Designing a minibinder against ribulose-phosphate 3-epimerase

A glutamine juts from a helix of ribulose-phosphate 3-epimerase from a Clostridiales bacterium, offering both a long side chain to lean on and polar atoms for hydrogen bonding. Around it lies a mostly helical patch of greasy, polar and charged residues, the site for a 63-residue minibinder that presents two helices to it.

Target sequence: MDLTISILDLKNEGFIKNIYNLEEAGIKSFHIDVMDGKFTESKNNIDDMYSKLSLLNQASIMKKDVHLMTYDLERNIDLFSFLEPDIITVHYEAIIKEYNLEKETKEKQIQKIKEVIGYIQKKGVKARN

Starting binder: MSEEERERRLRERLKRLYERLKKLVEELERRAERSSGEDAKILRRVMKILRQFMREIEEQIQQ

Structure prediction before any mutation:
Amino acid sequence: MDLTISILDLKNEGFIKNIYNLEEAGIKSFHIDVMDGKFTESKNNIDDMYSKLSLLNQASIMKKDVHLMTYDLERNIDLFSFLEPDIITVHYEAIIKEYNLEKETKEKQIQKIKEVIGYIQKKGVKARN
Amino acid sequence: MSEEERERRLRERLKRLYERLKKLVEELERRAERSSGEDAKILRRVMKILRQFMREIEEQIQQ
Repeated sequence: MDLTISILDLKNEGFIKNIYNLEEAGIKSFHIDVMDGKFTESKNNIDDMYSKLSLLNQASIMKKDVHLMTYDLERNIDLFSFLEPDIITVHYEAIIKEYNLEKETKEKQIQKIKEVIGYIQKKGVKARN
Repeated sequence: MSEEERERRLRERLKRLYERLKKLVEELERRAERSSGEDAKILRRVMKILRQFMREIEEQIQQ
């Protein structure tokens, strides 16, 4: 099992040095949490998360796992898939809410979830929900 | 590994990172020009943040 660190635990100051230190210590993977303050109570800055992922891509070949805890899924999938992370994870609860499927059949909900997963996969990125 | 060798390796990695970030910012610039609305605004804010990282790298290279 590869050791994974969430970049939420890293300050902006000295970020690059921290990344290199963690790589030397044997960390193999980074987890990038994106929180919009709407789907989750917590919010972080999407520009910061995108910038840090961009920086990680240029600084290291380590595995990157993006977790979208957000609504606005089409935009966020488009935005983050450009950076070609290894995985994008979305929440099925956000899919159901964003597409107004709460009162639809389970079959229709599953169909939409598969469509979103397929959209990520068409970008060349592994998808999870 | 000696401290001097560690510092030399770090400086070389930082120089390579700086050049890669420069190219990325140029690519994001082109994408922002082809984008509109919120998408373009996000990319321009990201470029500003990346340029701040690049300045920090430059300072570390100079010691």

All structures and binding outcomes here come from computation, not experiment. Each variant makes one substitution in the template, meaning the best design so far, and is judged against it.

Q: What does R13E, on the binder's first helix, do?

A: Predicted affinity is far lower. Arg13 lies against target Tyr20, forms a salt bridge with Glu23 and hydrogen-bonds to the Ala59 backbone. With glutamate the binder cannot be placed reliably, plausibly because like charges now face each other.

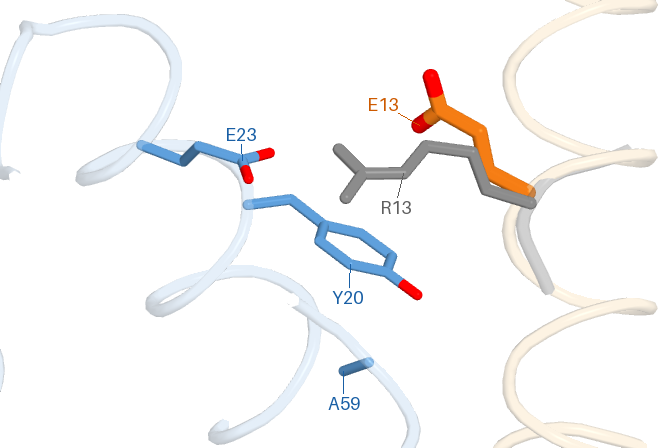
R13E laid onto the earlier design's pose, with the old side chain gray, the new one orange and target Tyr20, Glu23 and Ala59 blue. Each close-up shows one of several predicted models, with close polar atoms joined by dashes; some don't hold up in repeat predictions, and the text doesn't count them.

Q: How does E27A, further along that helix, fare?

A: It is a far better predicted binder and becomes the template. Glu27 rests on target Phe82, which alanine only grazes, while binder Leu43 picks up target Tyr50 and Leu79 amid other shifts. Removing a charge from beside an aromatic ring may let the helices settle more comfortably.

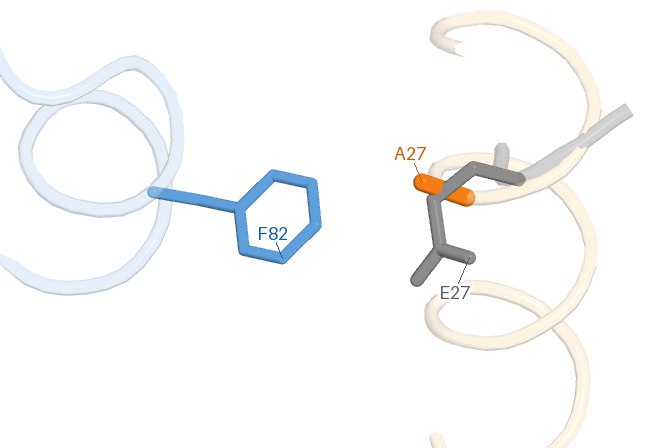
E27A beside target Phe82.

Q: What about Q60L, near the end of the second helix?

A: The modelled interaction gets much weaker. Gln60 has no lasting partner, whereas leucine reaches target Lys17. Elsewhere some contacts form, but binder Leu17 leaves target Ile16 and binder Leu50 leaves target Leu55. This mixed picture does not explain so large a loss.

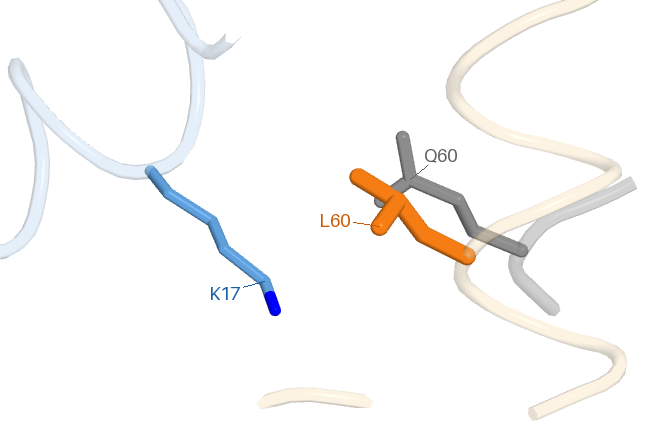
Q60L beside target Lys17.

Q: What follows from R20Q, in the first helix?

A: It is expected to reduce affinity sharply. Arg20 lies along target Gln58 and hydrogen-bonds to its backbone. Glutamine keeps the packing but loses the bond, perhaps for lack of reach.

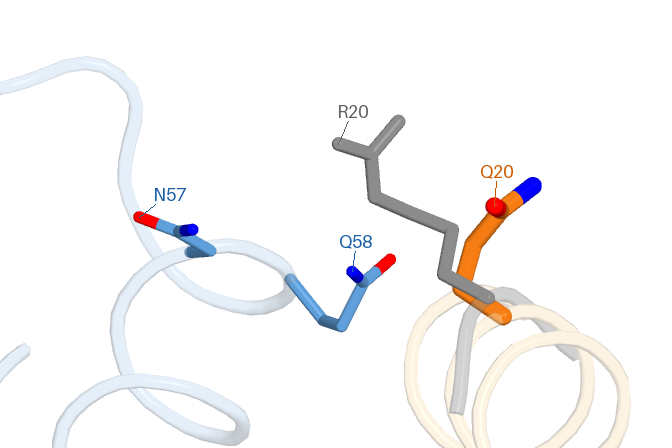
R20Q with target Asn57 and Gln58.

Q: How does the second helix respond to V46F?

A: The substitution is predicted to destabilize the complex greatly. Phenylalanine keeps valine's contacts with target Asp47 and Tyr50 and adds Leu79. However, binder Leu43 loses target Tyr50 and binder Asp39 loses target Arg75, suggesting that the ring crowds its neighbours away.

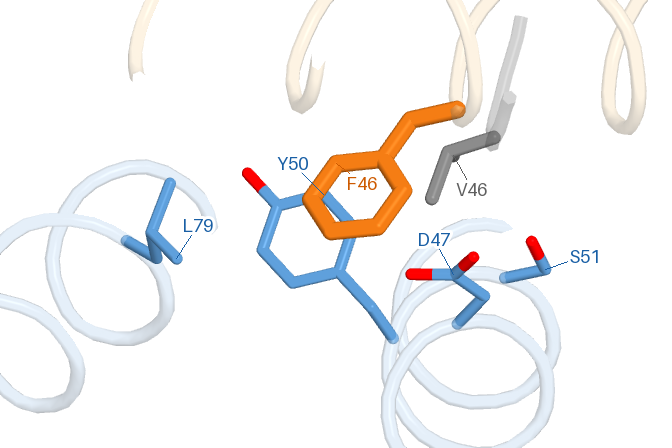
V46F among target Asp47, Tyr50, Ser51 and Leu79.

Q: And L17W, in the first helix?

A: This is a much poorer predicted binder. Tryptophan touches target Ile16, Gln58 and Ala59 as leucine does, and also reaches Tyr20. Binder Arg13 loses its hydrogen bond to the Ala59 backbone, so the bulky ring may be displacing a useful neighbour.

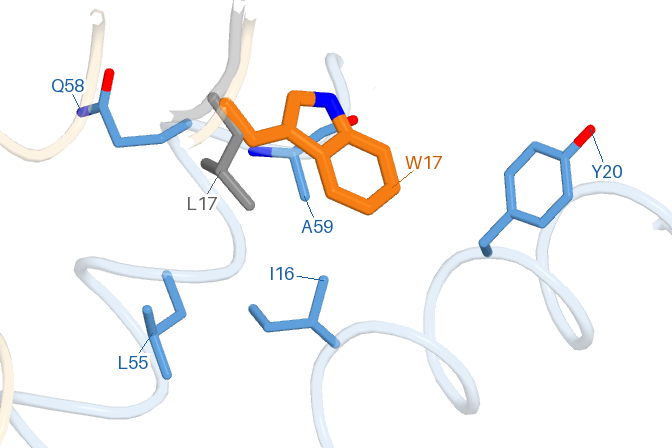
L17W among target Ile16, Tyr20, Leu55, Gln58 and Ala59.

Q: What happens with R20K?

A: Predicted affinity is much lower. Lysine preserves the positive charge and still rests on target Gln58, but the backbone hydrogen bond disappears. Charge alone seems no substitute for arginine's branched hydrogen-bonding tip.

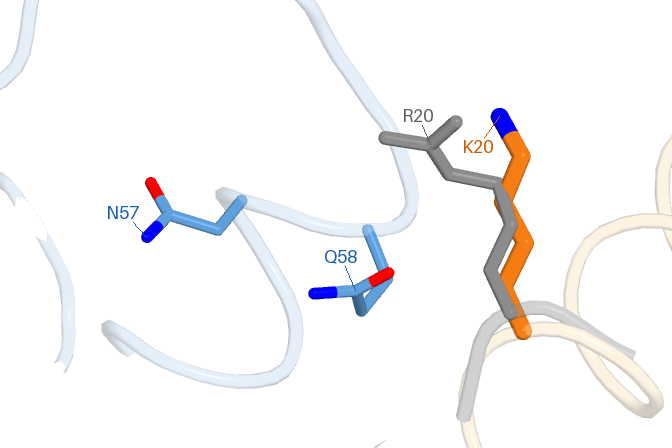
R20K with target Asn57 and Gln58.

Q: What does L50Y, midway along the second helix, do?

A: The modelled interaction becomes far weaker. Leu50 nestles against target Ser51, Ser54 and Leu55, and the tyrosine variant yields no trustworthy binding arrangement. Its rigid ring is probably too large for the space.

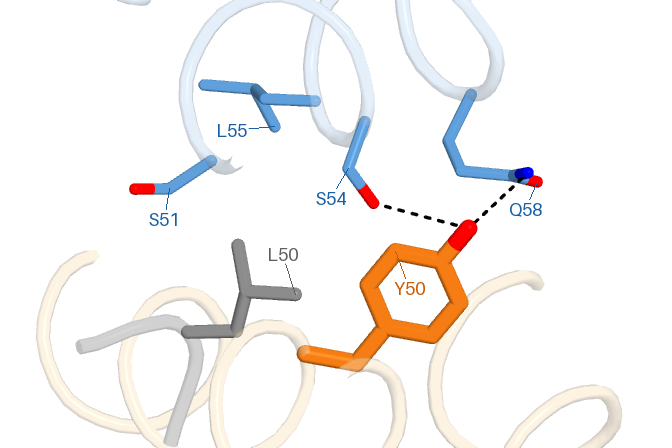
L50Y near target Ser51, Ser54, Leu55 and Gln58.

Q: How does L28A, late in the first helix, compare?

A: It is a poorer predicted binder. Leu28 leans on target Phe82, while alanine makes no consistent contact, and binder Arg31 loses its hydrogen bond to the target's Asp78 backbone. Leucine's greasy bulk likely steadies this end of the interface.

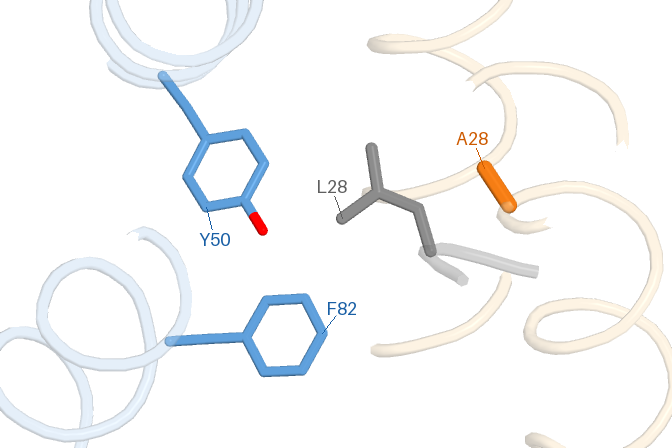
L28A with target Tyr50 and Phe82.

Q: What comes of R20H?

A: It is predicted to destabilize the complex severely. Like glutamine and lysine, histidine touches target Gln58 without bonding to its backbone. That shared loss points to the hydrogen bond as arginine's likely advantage.

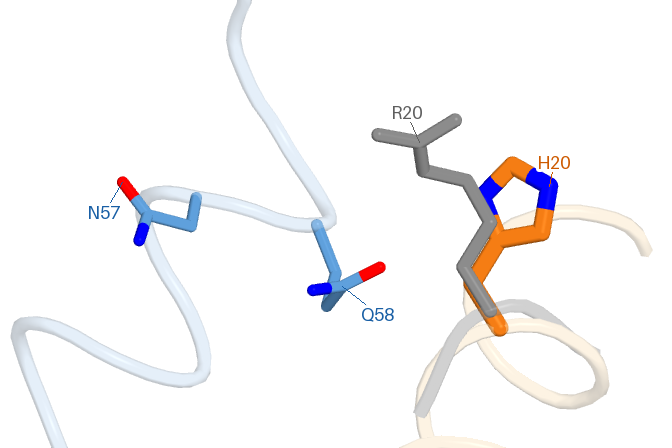
R20H with target Asn57 and Gln58.

Q: What is the effect of R13V?

A: It is expected to reduce affinity greatly. Valine keeps none of arginine's contacts with target Tyr20, Glu23 and Ala59. Since a neutral residue also fares badly, the R13E result probably reflects lost interactions as well as any repulsion.

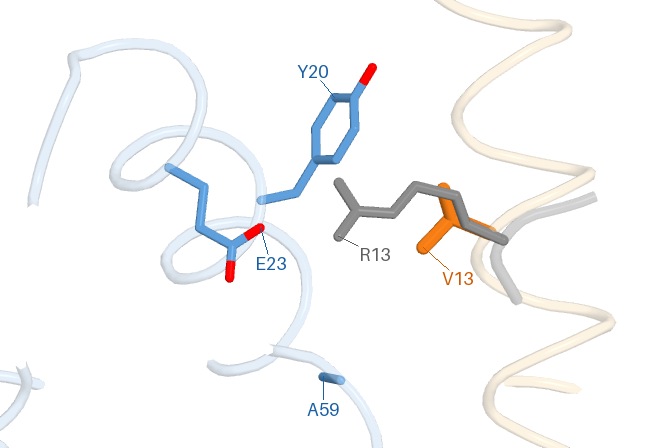
R13V near target Tyr20, Glu23 and Ala59.

Q: How about L21A, in the first helix?

A: Predicted affinity is far lower. Leu21 fits against target Leu55 and Gln58, whereas alanine just brushes Leu55. Binder Leu50 also loses Leu55, as though the smaller side chain leaves a hollow that loosens the centre of the interface.

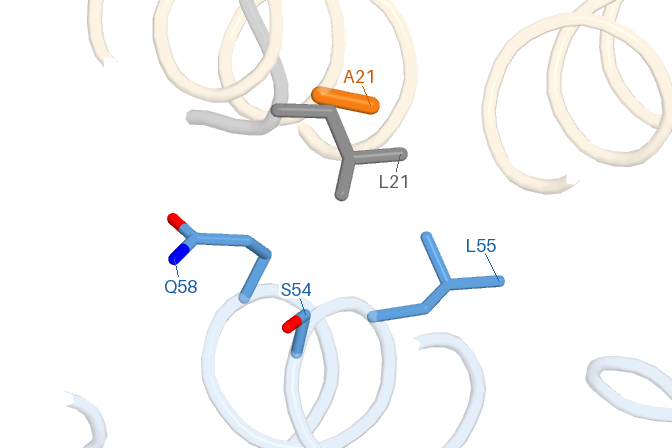
L21A with target Ser54, Leu55 and Gln58.

Q: What does L24H, a helical turn further on, do?

A: The modelled interaction gets stronger, and this variant, which retains E27A, becomes the template. Leu24 sits against target Ser54 and Gln58. Histidine keeps the Gln58 contact and hydrogen-bonds to Ser54, apparently giving the serine a polar partner that leucine cannot provide. Binder Val46 also regains target Ser51.

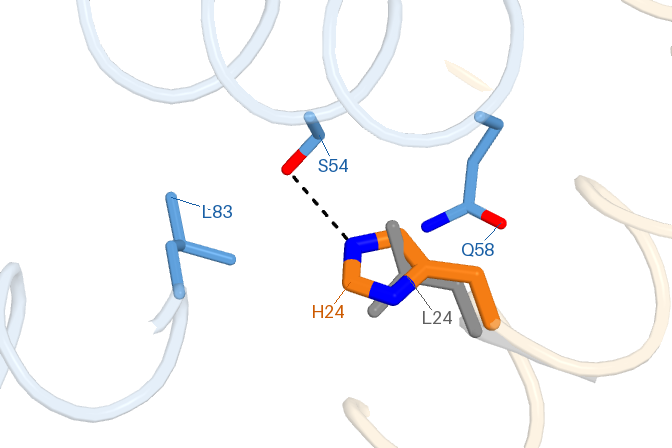
L24H with target Ser54, Gln58 and Leu83.

Q: How does R51N, in the second helix, fare?

A: Predicted affinity is essentially unchanged, and the template keeps Arg51. Neither side chain holds a persistent contact with the target, which probably explains the indifference.

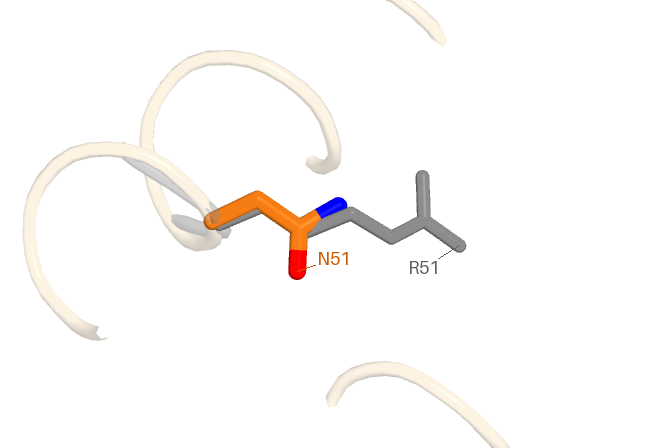
R51N, with no target residue near enough to draw.

Q: What about R45K, on the same helix?

A: It is expected to reduce affinity. Arg45 both touches target Asp47 and forms a salt bridge with it. Lysine stays in contact but loses the bridge, and a new contact between binder Ile42 and target Ile46 apparently does not compensate.

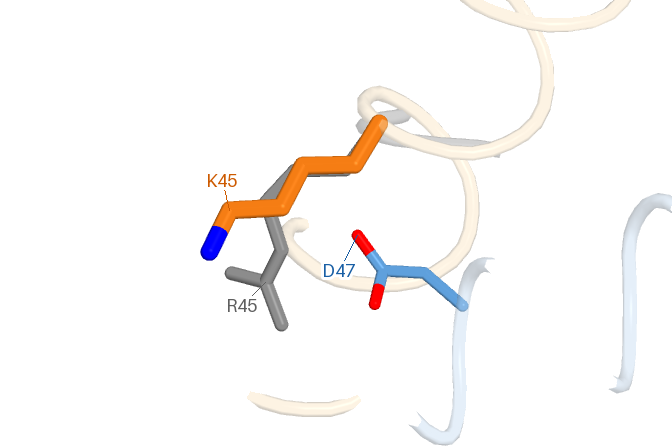
R45K beside target Asp47.

Q: What happens with L50D?

A: The variant is a far poorer predicted binder. Leucine's fit against target Ser51, Ser54 and Leu55 gives way to a complex that cannot be modelled with confidence. Burying a charge is likely costly, and together with L50Y this suggests a spot selective for both size and greasiness.

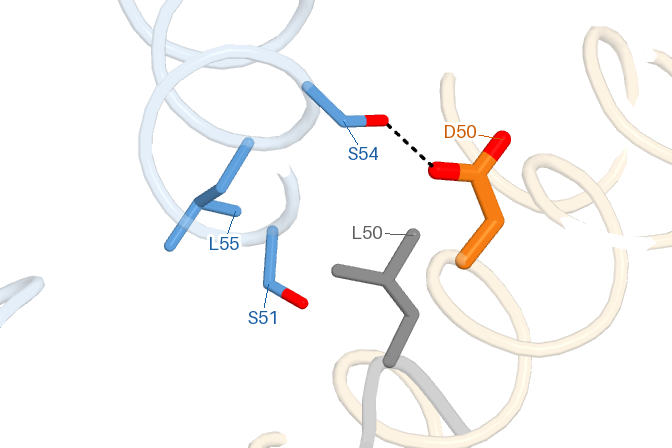
L50D near target Ser51, Ser54 and Leu55.

The best design overall carries E27A and L24H. It is a far better predicted binder than the starting design, and its interface is modelled with confidence.

Final binder: MSEEERERRLRERLKRLYERLKKHVEALERRAERSSGEDAKILRRVMKILRQFMREIEEQIQQ

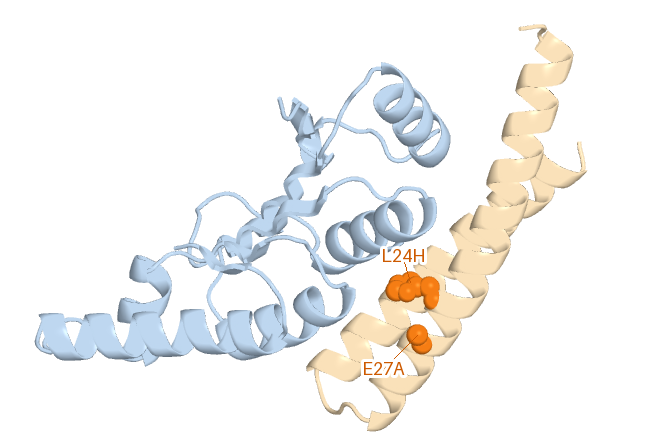
The final complex, with the target pale blue, the binder pale orange and the side chains changed by E27A and L24H as orange spheres.

Against this target, the predictions favor a centre of medium-sized hydrophobic side chains. Binder Leu21 and Leu50 meet target Leu55, binder Leu17 covers target Ile16 and Ala59, and binder Val46 lies against target Tyr50. Toward one end, target Phe82 is best served by leucine at binder position 28, with alanine preferred over glutamate at 27.

Around that centre, they favor well-matched polar partners from the binder: Arg13 for target Glu23, Arg20 for the backbone of target Gln58, Arg45 for target Asp47 and His24 for target Ser54. They argue against replacing those arginines, even with lysine at 20 or 45, against large aromatic rings at binder positions 17, 46 and 50, against a negative charge at 50, and against trimming Leu21 or Leu28 to alanine.